How does a small protein grip a surface rich in serine and threonine, whose hydroxyl groups are already well served by water? That is the problem at this site on a bacterial AsnC/Lrp transcription regulator ligand binding domain-containing protein. The site includes a strand, a neighbouring helix and several loops, and the starting design, a 77-residue minibinder, lays its first strand alongside the target's.

Target: MENRLTLRNEILKNMERNSRIDLKELAVLLGLEEAIVANEIAEMEKEKVICGYHTLIDWDKTGTEKVTALIEVRVTPQRNQGFDRIAERIYNYPEVHAVYLISGGYDLLVTLEGKTLKEVSRFVSEKLAPIDSVISTATYFILKKYKDFGTIMVPKTESERMVVTP

Starting design: EIYRLYAFSLTPDGKQSVAAFISYDGEDNFGLLLDKNGDVLKTVDLSKEEAEYVESVFEDSSATKDDLYKLYEELFQ

Predicted complex (target, then binder):
Amino acid sequence: MENRLTLRNEILKNMERNSRIDLKELAVLLGLEEAIVANEIAEMEKEKVICGYHTLIDWDKTGTEKVTALIEVRVTPQRNQGFDRIAERIYNYPEVHAVYLISGGYDLLVTLEGKTLKEVSRFVSEKLAPIDSVISTATYFILKKYKDFGTIMVPKTESERMVVTP
Amino acid sequence: EIYRLYAFSLTPDGKQSVAAFISYDGEDNFGLLLDKNGDVLKTVDLSKEEAEYVESVFEDSSATKDDLYKLYEELFQ
Repeated sequence: MENRLTLRNEILKNMERNSRIDLKELAVLLGLEEAIVANEIAEMEKEKVICGYHTLIDWDKTGTEKVTALIEVRVTPQRNQGFDRIAERIYNYPEVHAVYLISGGYDLLVTLEGKTLKEVSRFVSEKLAPIDSVISTATYFILKKYKDFGTIMVPKTESERMVVTP
Repeated sequence: EIYRLYAFSLTPDGKQSVAAFISYDGEDNFGLLLDKNGDVLKTVDLSKEEAEYVESVFEDSSATKDDLYKLYEELFQ
């Protein structure tokens, strides 16, 4: 049990840094047989310890317009599993990228992707804000992504230097 | 123009809602009263001071629906 949990954690740490890591290279890195690593990965996928794989894309570089909004949602007081029902209604919209229950001044944090600012604004006004249990929403548009999912999104080679005179 | 968007429903059934668009520098702000289909029923201009008031209410995690209704009444006269 303890050794298997340590093995799973080592596999997960490597895959979190590079989900495209070659299985043979990972097995060598961990000092294990390839088949053992492959089986653990398959079991973790089946158990939903590994929930899925996602490609992190800088859409600006593709020439495709993509707008991401962060939406803070405040809801009426909820009992027990009430937040789950509201969250489910929201995350079933295909435009919705993420829904989090948060411990702040707002109850849910929703991320939304659209083609234009107008499209995102219409979704909030027409679909999200009118939900019966929703008290209010506040939407902030992402202007630039510096780092996302642990990945730096800006050029590493920089000709600009900050000159600071103490 | 880049905006922050604040919105709430005026009625329990969502038949009317308010949306406030506040520009990044706070110099170009407006409010919309919307029907259930998202059609604009009324537009109001918001001064910089009114925009600051809107943001103060939405930033207050203790604000109630009554506080939001008062905000509506003050801005959409």

All structures and binding outcomes here are computed, not measured. Each variant is compared with the working design, the best found up to that point. Substituted residues belong to the binder, and the partners they touch belong to the target.

## Variant 1

Leu5, in the first strand, packs against Ser121, Val124 and Thr139 and pairs its backbone with Thr139, while Tyr6 rests on Ala138. Will Leu5→Val/Tyr6→Trp let the modelled binder engage the target more strongly?

Prediction: No, far less strongly. No reliable pose emerges. Valine may be too short to reach the target's helix, or tryptophan too bulky for its strand.

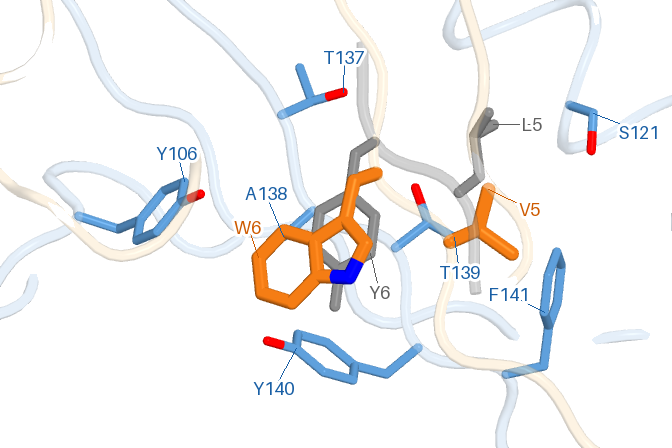
Leu5→Val/Tyr6→Trp near target Ser121, Ala138 and Thr139, with old side chains gray, new ones orange and target residues blue. Throughout, dashed lines are the polar contacts of just the one model drawn; some don't hold up in repeat predictions, and the text doesn't count them.

## Variant 2

Lys65 and Leu68, in the binder's second helix, both pack on Ile135, and Lys65 also hydrogen-bonds to its backbone. Leu5 lies against Ser121, Val124 and Thr139. Would you expect Leu5→Arg/Lys65→Arg/Leu68→His to loosen the binder's hold?

Prediction: Yes, it loosens greatly, and the binder finds no convincing placement. Putting charged or polar groups against the greasy Val124 and Ile135 is a plausible cause.

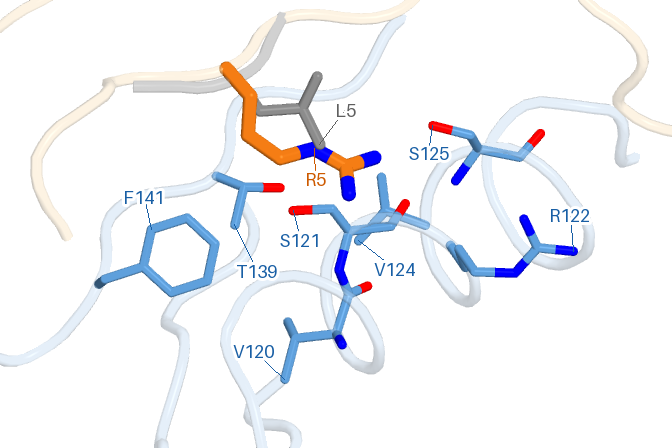
Leu5→Arg, laid onto the earlier design's pose, near target Ser121, Val124 and Thr139.

## Variant 3

Tyr6 covers Ala138, and the backbone of Ala7 hydrogen-bonds with Thr137. Is the Tyr6→Ser/Ala7→His variant predicted to hold on as well as before?

Prediction: No, it holds far less well, with no trustworthy pose. Serine probably leaves Ala138 uncovered, and histidine may crowd the paired strands.

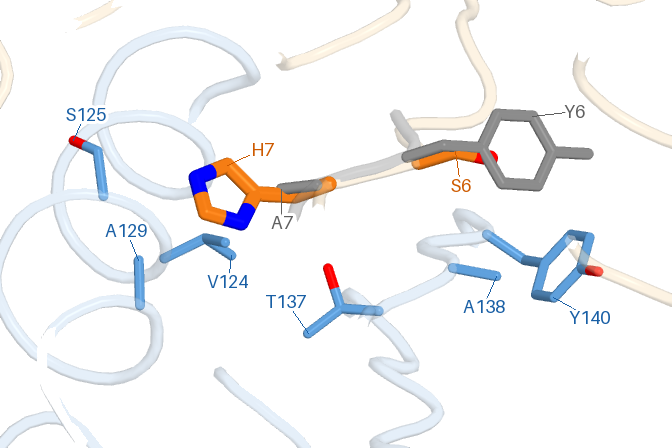
Tyr6→Ser/Ala7→His near target Val124, Thr137 and Ala138.

## Variant 4

Leu5 contacts Ser121, Val124 and Thr139, and Ala63, in a loop, makes a backbone hydrogen bond to the target's Arg74. Is Leu5→Met/Ala63→Ser expected to bind worse?

Prediction: No, far better, and this becomes the working design. Met5 and Ser63 keep the same partners, so the contacts alone do not explain the gain. Flexible methionine may fit more snugly between helix and strand, or serine may steady the loop, but neither is tested alone.

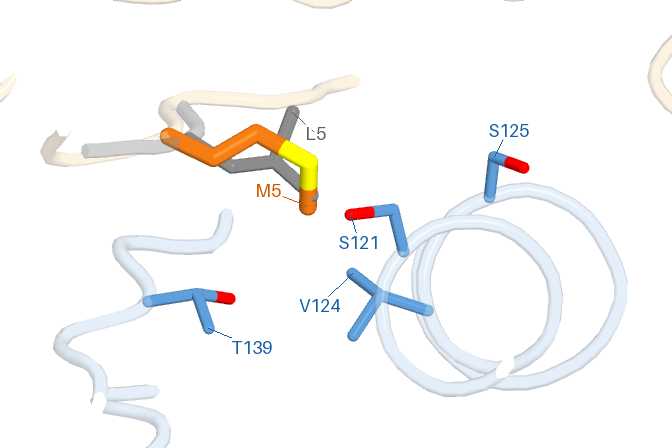
Leu5→Met among target Ser121, Val124, Ser125 and Thr139.

## Variant 5

Tyr6 lies on Ala138, Phe21 of the second strand on Ser121, and Lys65 on Ile135. Will Tyr6→His/Phe21→Asp/Lys65→Glu strengthen the predicted engagement?

Prediction: No, it weakens sharply, and the pose becomes uncertain. The variant gives up nonpolar packing surface and brings in carboxylates, which are costly to strip of water, so several causes are possible.

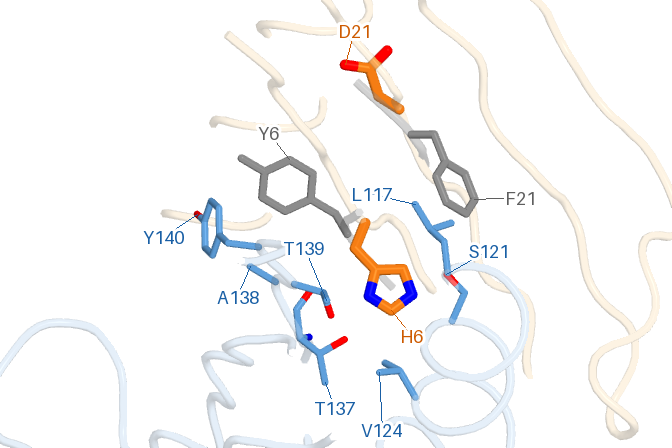
Tyr6→His/Phe21→Asp, laid onto the earlier design's pose, near target Ser121 and Ala138.

## Variant 6

Asn37 grazes Arg122 and Glu126, Glu59 grazes Tyr106 and Tyr140, and Thr64 has no lasting partner. Would you expect Asn37→Lys/Glu59→Leu/Thr64→Trp to loosen the hold?

Prediction: Yes, it loosens. Lys37 makes a backbone hydrogen bond to Arg122, Trp64 packs on the target's Thr76 and Ile135, and Leu59 only brushes Tyr140. However, the binder's Ser61 leaves Gly105, suggesting that the new contacts come at the price of a shifted loop.

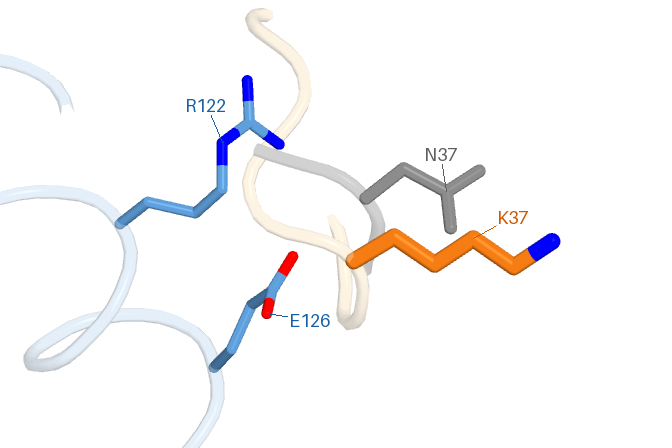
Asn37→Lys near target Arg122 and Glu126.

## Variant 7

Tyr6 packs on Ala138, and Ala7 pairs with Thr137. Does the Tyr6→Trp/Ala7→Ser variant hold on as well in the model?

Prediction: No, much less well. Trp6 still covers Ala138, and Ser7 keeps the backbone pairing and hydrogen-bonds to Thr137, so the contacts offer little explanation. Tryptophan at position 6 also appears in variant 1, which casts suspicion on it, though a hydroxyl at position 7 may be costly too.

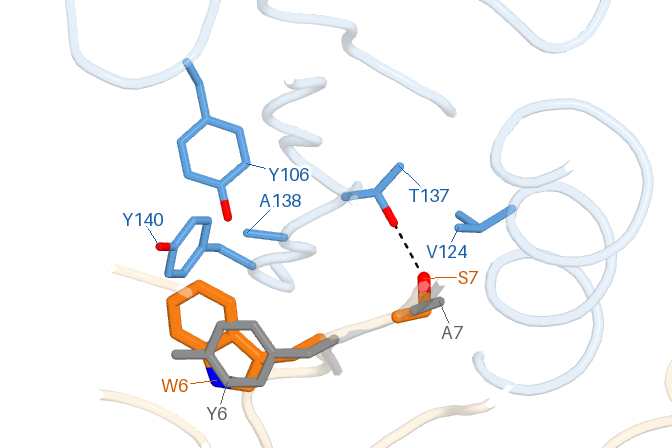
Tyr6→Trp/Ala7→Ser near target Thr137, Ala138 and Tyr140.

## Variant 8

In the loop between the binder's helices, Asp60 lightly touches the target's Arg74, and Thr64 makes no consistent contact. Is Asp60→Ser/Thr64→Ile predicted to bind worse?

Prediction: Yes, worse. Ser60 still skims Arg74 and Ile64 finds no partner, but Ser61 again loses Gly105. The original residues may help shape this loop, and aspartate may also attract the arginine from a distance.

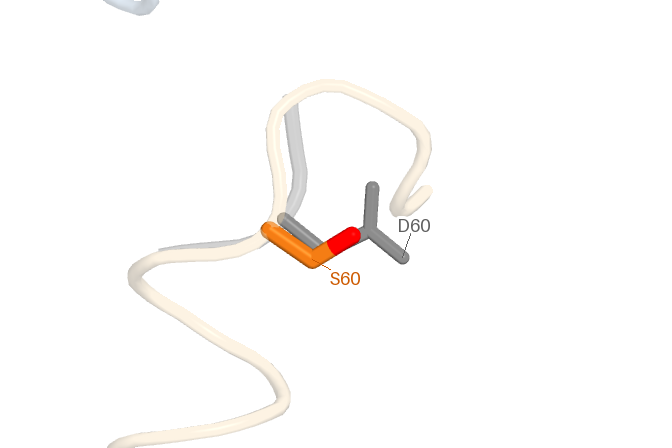
Asp60→Ser, with no target residue close enough to be drawn.

## Variant 9

Tyr3 and Pro12, at either end of the first strand, just reach Phe141 and Asp132 respectively. Ala20, in the second strand, has no steady partner. Will Tyr3→Leu/Pro12→Val/Ala20→Glu give stronger predicted engagement?

Prediction: Yes, stronger, and all three substitutions join the working design. Glu20 hydrogen-bonds to Ser121, Leu3 brushes Thr139, Tyr140 and Phe141, and Val12 makes no stable contact.

Elsewhere on the binder, Ser9 gains a hydrogen bond to the Ala129 backbone and Val18 packs on Ser125 and Ala129. Ile2 loses its packing on Leu143, and Ala7 keeps only its backbone pairing with Thr137. The sheet seems to settle closer to the target's helix, though no single substitution can take the credit.

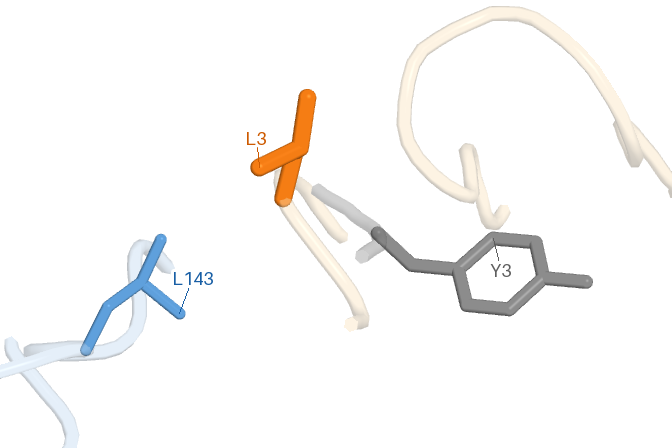
Tyr3→Leu with target Leu143.

## Variant 10

Phe8 packs on Ser136, and Leu34, in the third strand, grazes Ser125. Would you expect Phe8→Leu/Leu34→Lys to loosen the hold?

Prediction: Yes, it loosens. Lys34 hydrogen-bonds to Ser121 and the binder's Ser9 pairs with Ile135, but Leu8 only brushes Ile135 and Ser136. The binder's Ser61 loses Arg74 and Gly105, and its Leu68 loses Ile135. The phenyl ring may be what supports this side of the interface.

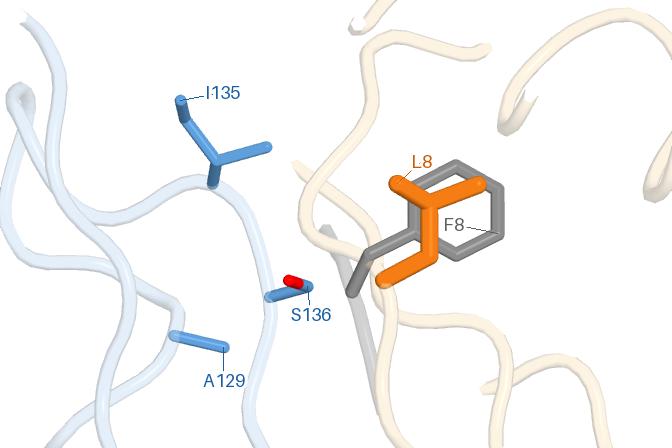
Phe8→Leu near target Ala129, Ile135 and Ser136.

## Variant 11

Ile2 skims Leu143, Gln16 skims Pro130, and Asp25 has no regular contact. Is Ile2→Met/Gln16→Lys/Asp25→Glu predicted to hold on as well as before?

Prediction: No, less well. Lys16 forms a salt bridge with Asp132, while Met2 and Glu25 lack steady partners. The contacts leave the decline unexplained, although exposed salt bridges often contribute little because water competes for both charges.

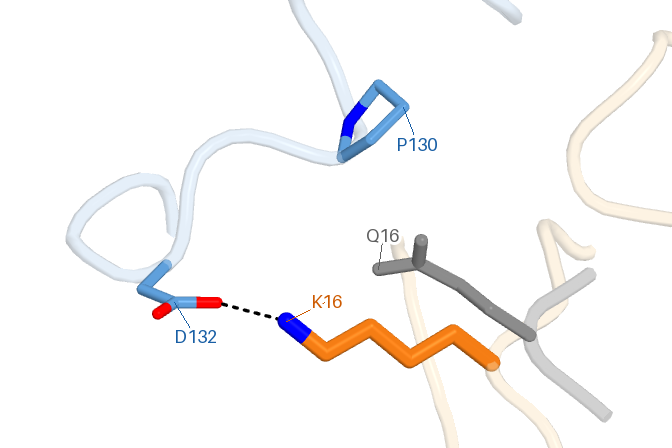
Gln16→Lys near target Pro130 and Asp132.

## Variant 12

Leu3 brushes Thr139, Tyr140 and Phe141, Ala19 has no settled partner, and Glu20 hydrogen-bonds to Ser121. Is Leu3→Tyr/Ala19→Val/Glu20→Leu expected to bind worse?

Prediction: No, about equally, and the working design stays. Tyr3 makes the same light contacts, Val19 makes no lasting ones, and Leu20 packs on Ser125. Packing against the target's helix can apparently stand in for the hydrogen bond.

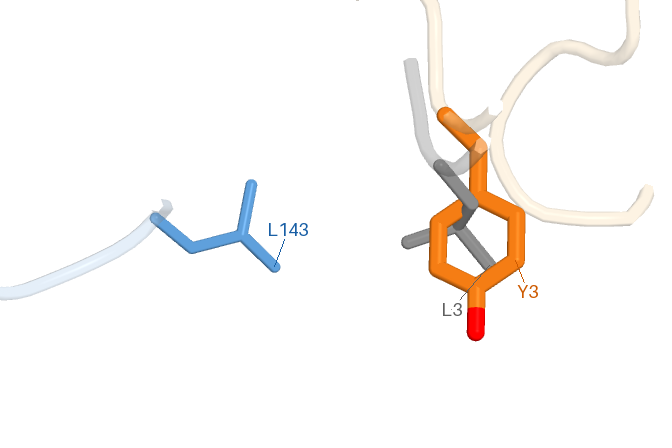
Leu3→Tyr with target Leu143.

## Variant 13

Phe8 rests on Ser136, Glu20 bonds to Ser121, and Lys65 packs on Ile135. Will Phe8→Leu/Glu20→Lys/Lys65→Arg let the modelled binder engage more strongly?

Prediction: No, far less strongly, with no dependable pose. Leu8 and Arg65 each appear in an earlier weakened variant, so the charge reversal at position 20 need not be the cause.

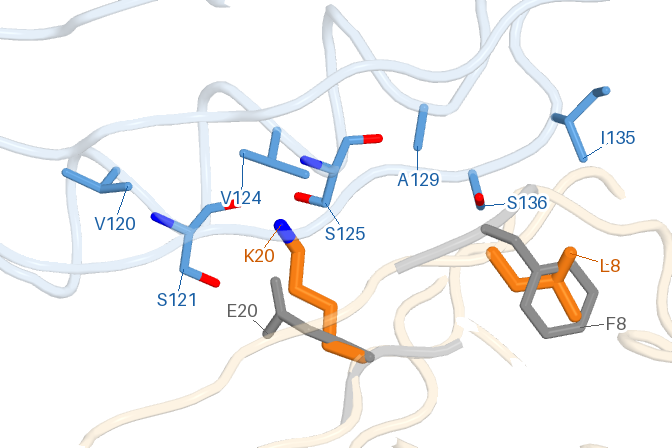
Phe8→Leu/Glu20→Lys, laid onto the earlier design's pose, near target Ser121, Ser125 and Ser136.

## Variant 14

Leu3 lightly touches Thr139, Tyr140 and Phe141, and Gly38 grazes Ser125 and Glu126. Glu59 hydrogen-bonds to Tyr140 but lies near the target's like-charged Glu72. Would you expect Leu3→Tyr/Gly38→Asp/Glu59→Tyr to loosen the hold?

Prediction: Yes, it loosens despite added contacts. Tyr3 packs on Leu117 and Phe141, and Tyr59 packs on Tyr106 and Tyr140 while hydrogen-bonding to Glu72 and Tyr140. Asp38 bonds to Ser125 and packs on Arg122 and Glu126, which puts negative charges close together. That repulsion, the lost flexibility of glycine, or Ser61 once more leaving Gly105 could outweigh the gains.

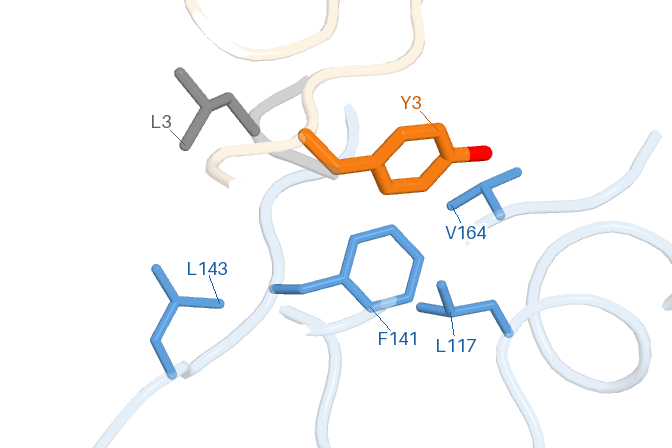
Leu3→Tyr near target Leu117, Phe141 and Leu143.

## Variant 15

Ile2 has only a glancing contact with Leu143, and Asp39 has no steady partner. Does the Ile2→Met/Asp39→Asn variant hold on as well in the model?

Prediction: Yes, about as well, and the working design is unchanged. Neither new residue engages the target consistently. Met2 thus seems tolerated, which points to Lys16 or Glu25 for the decline in variant 11.

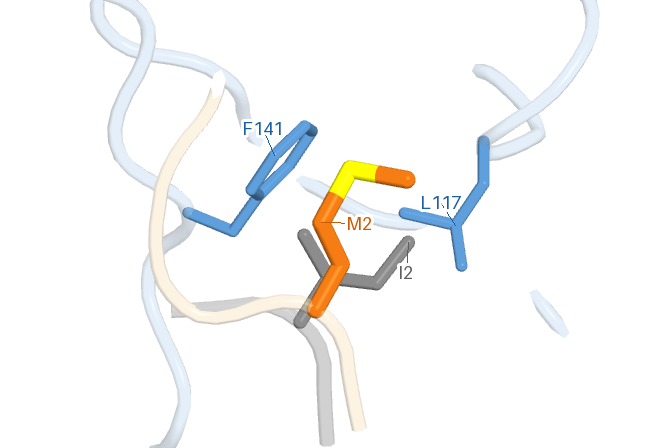
Ile2→Met near target Leu117 and Phe141.

## What does this target want from a binder?

The best design is variant 9, which carries Tyr3→Leu/Leu5→Met/Pro12→Val/Ala20→Glu/Ala63→Ser. It is predicted to bind far better than the start, with a confidently modelled interface.

Final design: EILRMYAFSLTVDGKQSVAEFISYDGEDNFGLLLDKNGDVLKTVDLSKEEAEYVESVFEDSSSTKDDLYKLYEELFQ

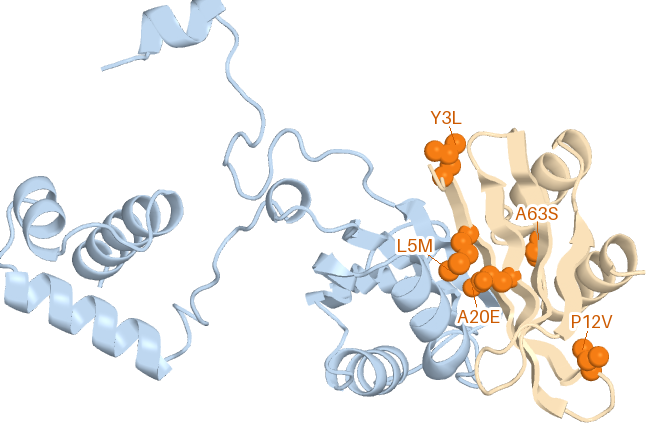
The final complex, with the target pale blue, the binder pale orange and side chains that differ from the start as orange spheres.

The predictions favor a binder strand that pairs its backbone with the target's Thr137 and Thr139. Along it, they favor flexible, nonpolar Met5 against Val124, aromatic Tyr6 and Phe8 over Ala138 and Ser136, and small Ala7 between them, with Arg4 resting on Tyr140 and Ser9 bonding to Ala129. Facing the target's helix, Val18 supplies compact packing, and position 20 accepts glutamate or leucine.

They also favor an undisturbed loop, with the binder's Ser61 on Gly105 and its Ser61 and Ser63 backbones bonded to the target's Arg74. On either side, Phe58 meets Tyr106 and Ser136, while Lys65 and Leu68 cover Ile135.

Since substitutions always come in groups, the warnings are inferences: avoid replacing the aromatics at 6 and 8, adding polarity or bulk at 7, putting charge at 5, or setting an acid beside the target's Glu126. New contacts at the rim do not by themselves improve predicted binding, and every variant that trades the Ser61 contact with Gly105 for them fares worse.